# Designing a minibinder for an Enterobacter cloacae secretion protein

Our target was an FHIPEP family type III secretion protein from Enterobacter cloacae, possibly a single domain of it.

Target sequence: MIGLDLSLEQLLIQATQSGSAIEPGIAENLMKQTEKALQHQEGLGAPPVLLVNPALRLMLSRYLRRIFPQLAVLSSQEINTQRNVRMTYLIGGKG

Starting minibinder: NSSTVRRYLPALTLNVFIFAERLGVSEENAEKVVEKYADRIEKLGDITEEDYEKIEEDFVKELKEIAKKQ

Here is the predicted structure of the unmutated complex.
């Protein structure tokens, strides 16, 4: 599965709840890193699934699937019954 | 124009959905706002960061008006 870097995830959560708007550079970078994540998953033959905090599922699905219709966006609540979840790419990682 | 679109359309789209969720604006109405303001950005061509900030103020105000009427 694809994941989000913790700092990026928290920034997006704060924006959706009571923060200011997301800077244009961050929005563009999120889109570009999602494209790289999808290319990575394709190279592994892995499914194009992004796992996010429940607070972000709806908004990120609307934003990212508008650009990448092949992407599935799930929350941790939707996979709590699965015990063998493996993260193979991290959006915003090493940042 | 293509660099303006590349930089500001993602920001527009993401921020409309963020504010729509905070304000309780329906998915259908939020999508209409994205389409309206995306069209505005594309027709304006080269815009500055200041121009985008004004566009942002405008769509936030419109989302607030929509939320009141829903």
């Amino acid at each position: 599965m694809i994941g989000l870097d913790l700092s990026l995830e928290q920034l997006l959560i704060q924006a959706t709840q009571s923060g200011s708007a997301i800077e244009p550079g961050i929005a563009e970078n999120l889109m570009k890193q999602t494209e790289k994540a999808l290319q990575h998953q394709e190279g592994l033959g892995a499914p194009p699934v992004l796992l996010v905090n429940p607070a972000l599922r709806l908004m990120l699905s609307r934003y990212l699937r508008r650009i990448f219709p092949q992407l599935a966006v799930l929350s941790s609540q939707e996979i709590n019954t699965q015990r063998n979840v493996r993260m193979t790419y991290l959006i915003g990682g090493k940042g | 124009n293509s660099s303006t679109v590349r930089r500001y359309l993602p920001a527009l789209t993401l921020n409309v959905f963020i504010f729509a969720e905070r304000l309780g604006v329906s998915e259908e109405n939020a999508e209409k706002v994205v389409e309206k303001y995306a069209d505005r950005i594309e027709k304006l061509g080269d815009i500055t960061e200041e121009d985008y900030e004004k566009i942002e103020e405008d769509f936030v105000k419109e989302l607030k008006e929509i939320a009141k009427k829903q």

Nobody measured binding here: every structure and outcome I describe was predicted by computer.

## 1. Arg22→Tyr

Let's begin with Arg22→Tyr, in the binder's first helix. This variant was predicted to bind more tightly than the starting design. The arginine had rested against target Thr16 and Ser18 and hydrogen-bonded to the backbone of Gly19. Tyrosine gave up that bond but lay along the whole stretch from Thr16 to Gly19, while binder Phe19 picked up target Ser20. A flat ring probably suited this uncharged turn from helix into loop better than a flexible, charged chain. This design became the current lead.

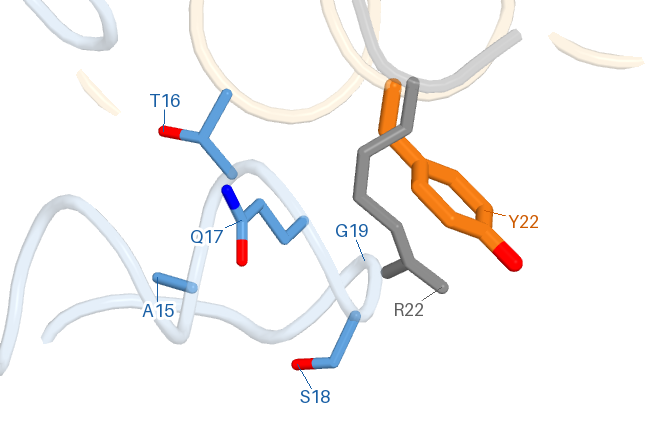
Arg22→Tyr beside target residues Ala15 to Gly19, with the old side chain in gray, the new one in orange and the target in blue. Dashes in these pictures mark polar contacts in a single prediction; a bond that most other predictions lack is treated as absent in the text.

## 2. Glu27→Ser

With Glu27→Ser, in the second helix, the binder was expected to bind about as strongly as the current lead. Glutamate had leaned on target Arg62, and serine made a hydrogen bond to it instead. Apparently a small polar group could stand in for the acid. We stayed with glutamate.

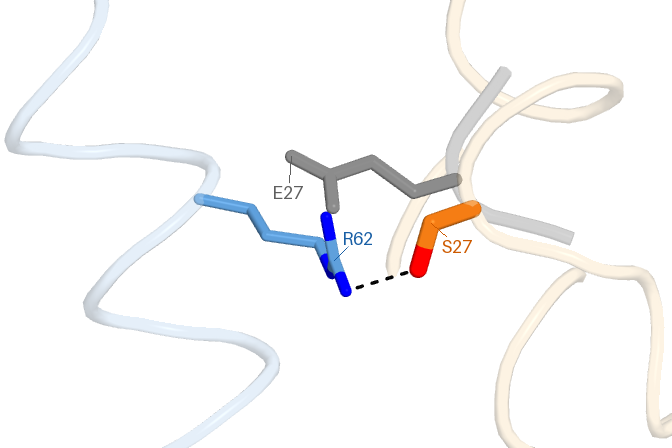
Glu27→Ser beside target Arg62.

## 3. Tyr8→Arg

With Tyr8→Arg in the first helix, the modelled binder engaged the target less well than the current lead. Tyrosine had sat against target Pro24, which arginine only grazed. Aromatic rings pair well with proline, and losing that pairing likely outweighed the contacts gained elsewhere, binder Arg7 with target Glu28 and binder Phe17 with target Met59. Tyr8 stayed.

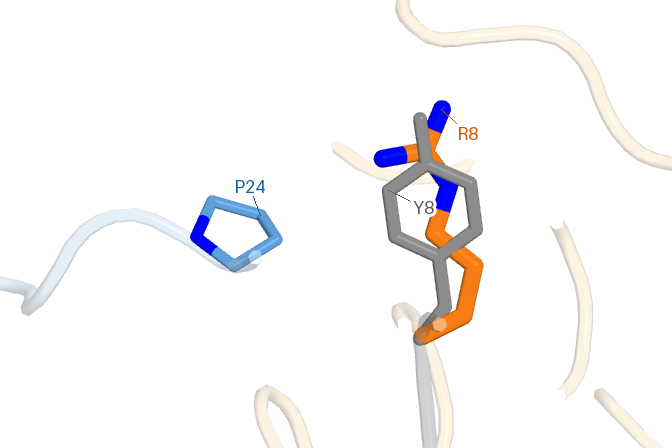
Tyr8→Arg beside target Pro24.

## 4. Glu35→Phe

After Glu35→Phe, in the second helix, the binder's predicted hold was essentially unchanged. The glutamate had only brushed target Arg66, and the ring did no more. A salt bridge appeared between binder Glu27 and target Arg62, without evident benefit. The mutation was set aside.

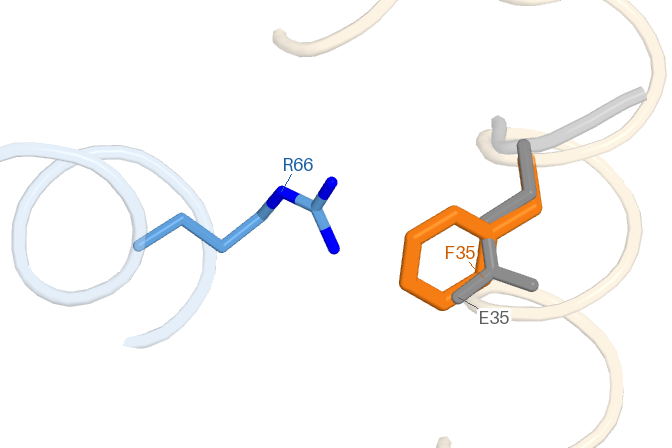
Glu35→Phe near target Arg66.

## 5. Glu35→Lys

Glu35→Lys seemed to leave predicted affinity intact. Lysine lost even the fleeting contact with target Arg66. If reversing the charge mattered so little, this position was probably too peripheral to feel that arginine much. The current lead stood.

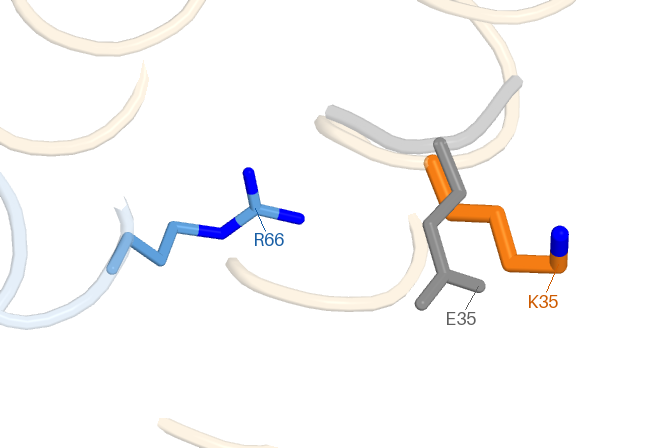
Glu35→Lys with target Arg66.

## 6. Phe19→Val

For Phe19→Val, back in the first helix, the prediction was a probable wash. Phenylalanine had covered the target loop at Gly19, Ser20 and Ala21, whereas valine scarcely reached Gly19. Binder Pro10 also left target Glu28, binder Tyr22 left target Thr16, and binder Arg6 came near the like-charged target Lys32. You might have expected a penalty, and the contacts don't explain its absence. We kept Phe19.

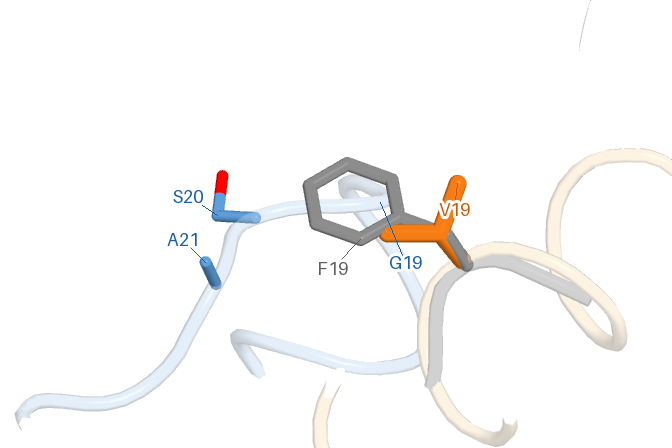
Phe19→Val beside target Gly19, Ser20 and Ala21.

## 7. Glu56→Ile

The Glu56→Ile variant, altered in the third helix, was predicted to bind less tightly than the current lead. Glutamate had just skimmed target Ala21, and isoleucine found no lasting partner.

That hardly explains the result, but look at what happened elsewhere. Binder Pro10 left target Ala27 and Glu28 and made a backbone hydrogen bond to target Tyr63. Binder Phe17 met target Met59, and binder Glu27 formed its salt bridge with target Arg62. The mutation may have changed how the first helix was seated, and we dropped it.

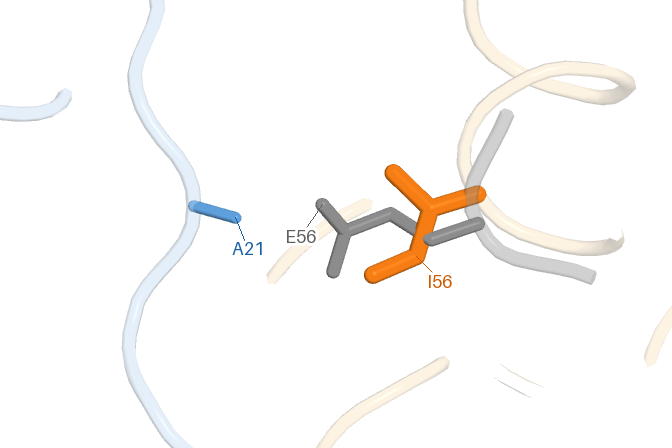
Glu56→Ile with target Ala21.

## 8. Leu14→Phe

Given Leu14→Phe, midway along the first helix, the binder was expected to bind far more weakly. Leucine had nestled among target Ile22, Ala27, Met59 and Tyr63. Phenylalanine kept those neighbours and pushed on to target Leu12, Leu30 and Leu60, while binder Pro10 lost target Glu28. So reaching more residues was no guarantee of a better fit. The rigid ring probably crowded a hydrophobic pocket that leucine already filled well, and Leu14 remained.

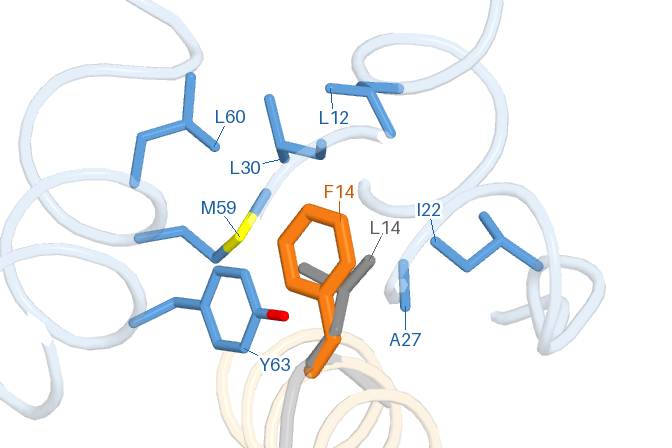
Leu14→Phe among target Leu12, Ile22, Ala27, Leu30, Met59, Leu60 and Tyr63.

## 9. Glu31→Arg

With Glu31→Arg in the second helix, the target was engaged about as well as by the current lead, according to the prediction. The glutamate's salt bridge to target Arg66 gave way to a glancing contact, while binder Glu27 bridged to target Arg62. Perhaps one bridge compensated for the other, or perhaps neither was worth much, as is common for pairs exposed to water. Glu31 was retained.

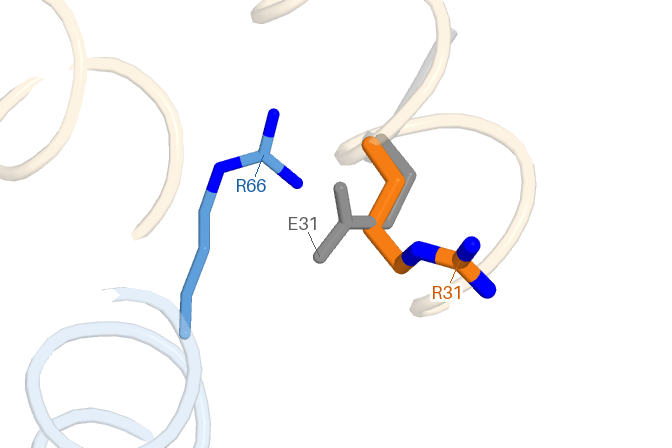
Glu31→Arg near target Arg66.

## 10. Phe17→Gln

Phe17→Gln, in the first helix, left the computed hold on the target about the same. The ring had lain against target Arg62, Tyr63 and Arg66. Glutamine kept Arg62 and Tyr63 and traded Arg66 for Met59. This partly polar surface apparently accepted an amide as readily as a ring. We carried on with phenylalanine.

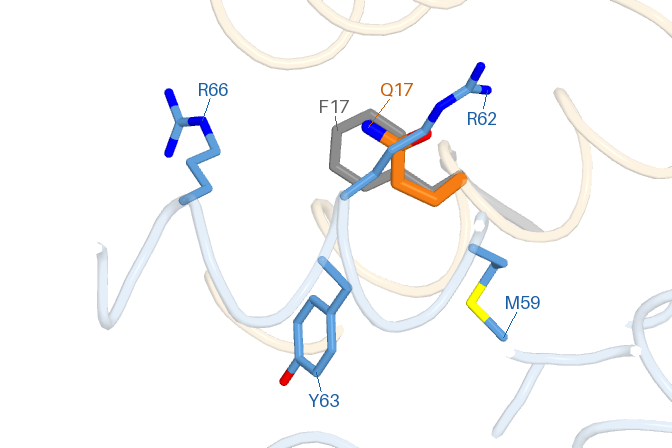
Phe17→Gln beside target Met59, Arg62, Tyr63 and Arg66.

## 11. Tyr52→Lys

Tyr52→Lys, in the third helix, seemed to diminish predicted affinity sharply. Like binder Tyr8, this tyrosine had pressed against target Pro24, and lysine made no consistent contact with the target. As in design 7, binder Pro10 exchanged target Ala27 and Glu28 for a backbone hydrogen bond to Tyr63, and binder Phe17 met target Met59. My reading is that the ring both cupped Pro24 and helped position the first helix. Tyr52 stayed in place.

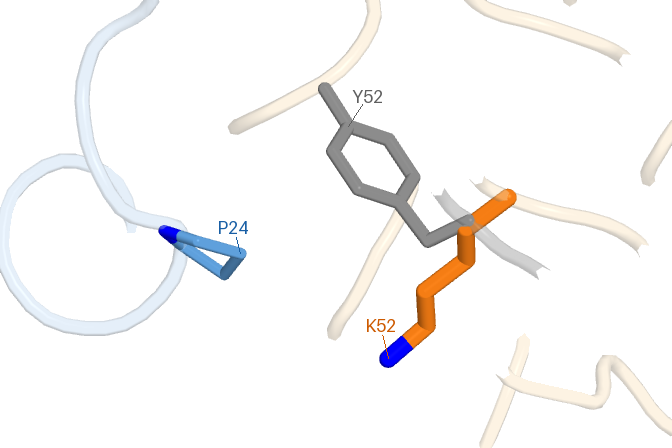
Tyr52→Lys with target Pro24.

## 12. Ala11→Leu

For Ala11→Leu, in the first helix, the prediction was a probable impairment. Alanine had sat against target Pro24, and leucine reached Ala27 as well. But binder Tyr8 came off Pro24, and binder Pro10 and Phe17 rearranged just as in design 11. The larger side chain likely acted as a wedge where only a methyl group fitted comfortably. We kept the alanine.

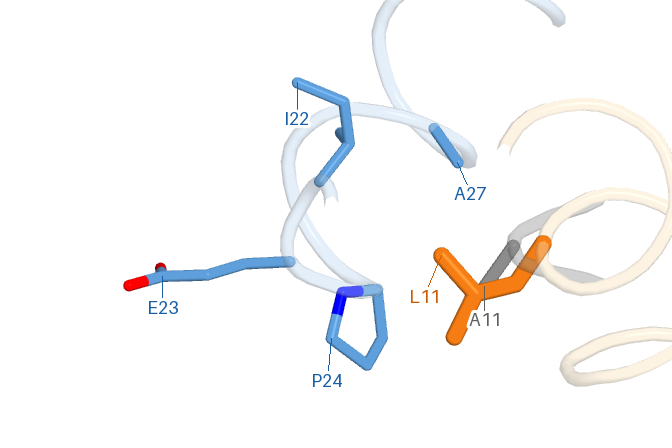
Ala11→Leu beside target Ile22, Glu23, Pro24 and Ala27.

## 13. Thr13→Phe

The complex with the Thr13→Phe variant was predicted to be weaker than that with the current lead. Threonine, in the first helix, had touched target Tyr63. Phenylalanine kept that contact and added Ile67, and binder Phe17 gained target Met59. The ring may have been awkward to accommodate, though the contacts give no clear reason for the decline. It was not carried forward.

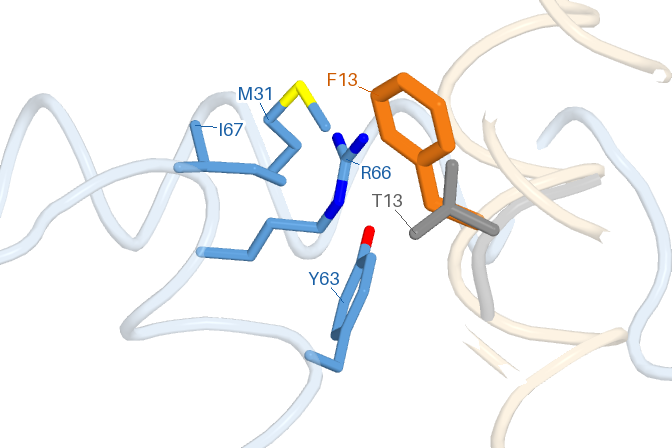
Thr13→Phe beside target Met31, Tyr63, Arg66 and Ile67.

## 14. Glu35→Leu

With Glu35→Leu, the binder was expected to bind about as strongly as before. Leucine, like glutamate, only skirted target Arg66, and the bridge from binder Glu27 to target Arg62 reappeared. Acidic, basic, aromatic and aliphatic side chains had now fared alike here, as you would expect at the fringe of an interface. The current lead was unchanged.

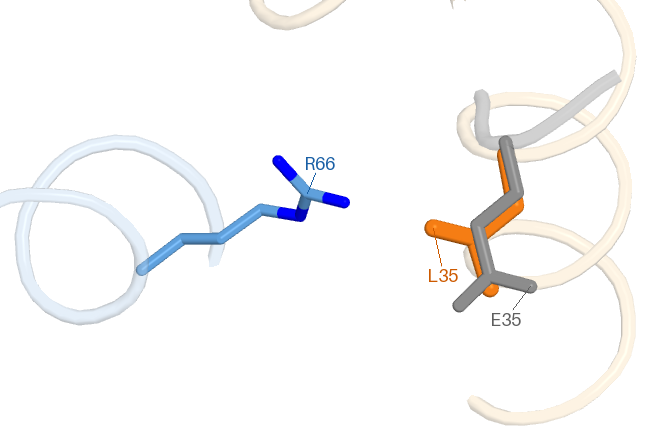
Glu35→Leu near target Arg66.

## 15. Pro10→Tyr

With Pro10→Tyr in the first helix, the modelled binder engaged the target better than the current lead. Proline had contacted target Ala27, Glu28 and Met31. Tyrosine kept them all and stretched across to Ile67. Binder Arg7 also settled against target Glu28, binder Thr13 reached target Arg66, and binder Glu27 bridged to target Arg62.

The ring plausibly covered the hydrophobic surface between Met31 and Ile67, and replacing proline may have steadied the helix too. Notice that design 13 had also reached Ile67, so that contact alone was not enough. This design, carrying Pro10→Tyr/Arg22→Tyr, became the current lead.

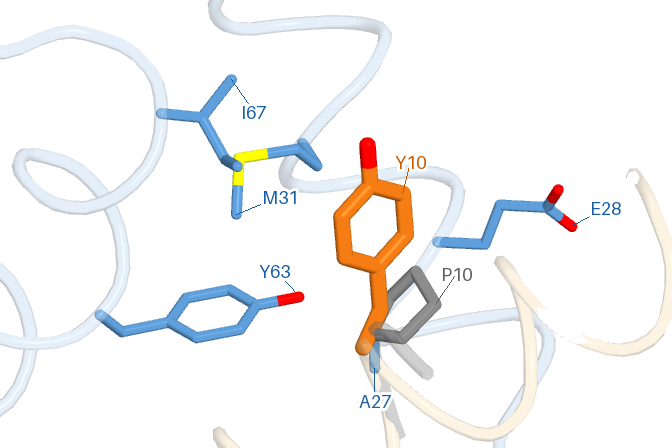
Pro10→Tyr beside target Ala27, Glu28, Met31, Tyr63 and Ile67.

## 16. Leu14→Lys

With Leu14→Lys, the binder's predicted hold loosened drastically. The leucine's contacts with target Ile22, Ala27, Met59 and Tyr63 vanished, and the binder docked in a different way, with lysine hydrogen-bonding to the backbone of target Gln70. Burying a charge in the original pocket was presumably too costly. Together with design 8, this suggested a pocket selective for both shape and hydrophobicity. We kept leucine.

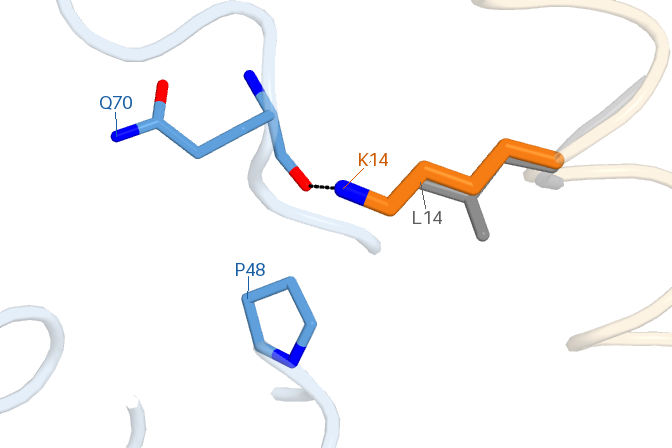
Leu14→Lys with target Pro48 and Gln70, the old binder laid onto the new pose.

## 17. Ser2→Pro

Ser2→Pro seemed to leave computed affinity where it was. Neither residue made lasting contact with the target, and proline is usually tolerated at the very start of a helix, which was where this one sat. The mutation was not adopted.

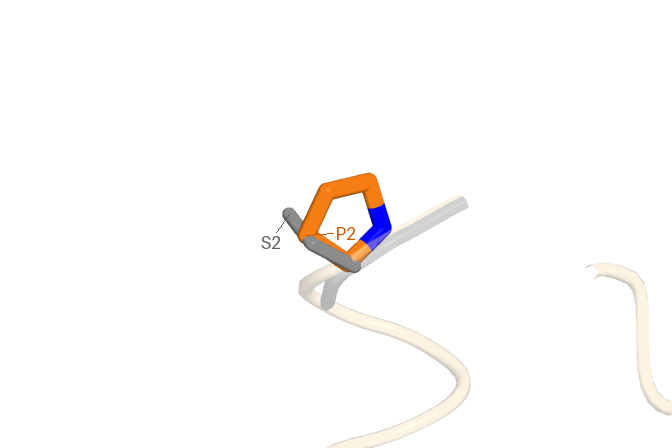
Ser2→Pro, with no target residue close enough to be drawn.

## What this target wants from a binder

The best design overall was design 15, Pro10→Tyr/Arg22→Tyr. It was predicted to bind far better than the starting design, and its interface was modelled with confidence.

Final sequence: NSSTVRRYLYALTLNVFIFAEYLGVSEENAEKVVEKYADRIEKLGDITEEDYEKIEEDFVKELKEIAKKQ

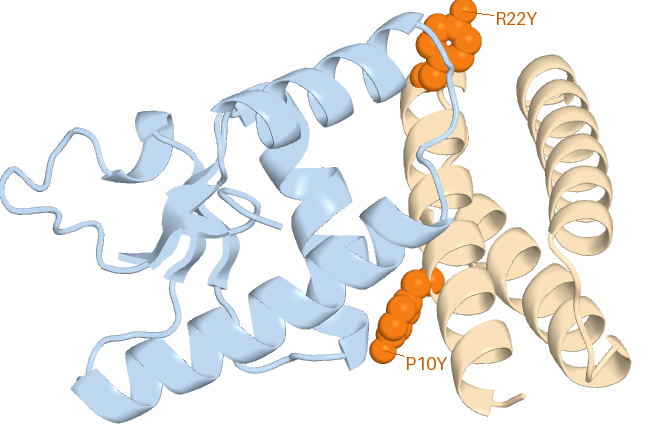
The whole final complex, with the target in pale blue, the binder in pale orange and the side chains that differ from the start as orange spheres.

So what did the predictions favor? The binder's first helix carried most of the interface. At its centre they favored leucine at position 14, in the pocket formed by target Ile22, Ala27, Met59 and Tyr63. Nearby, binder Ile18 rested on target Ala15, Thr16, Ile22 and Met59, binder Asn15 hydrogen-bonded to the backbone of target Ile22, and binder Arg7 paired with target Glu28, though those three positions were never varied.

Around that centre, they favored rings on the binder: Tyr8 and Tyr52 against target Pro24, with a small Ala11 alongside, Tyr10 reaching target Met31 and Ile67, and Tyr22 along target Thr16 to Gly19. Binder positions 2, 17, 19, 27, 31 and 35 accepted the replacements tried, and adjusting the charges facing target Arg62 and Arg66 brought no predicted gain.

The predictions argued against a ring or a positive charge at binder position 14, extra bulk at 11 or 13, and basic residues in place of the tyrosines at 8 and 52. For less clear reasons, they also preferred glutamate to isoleucine at 56. Above all, they favored a snug fit at the centre, with tyrosines covering the surface around it.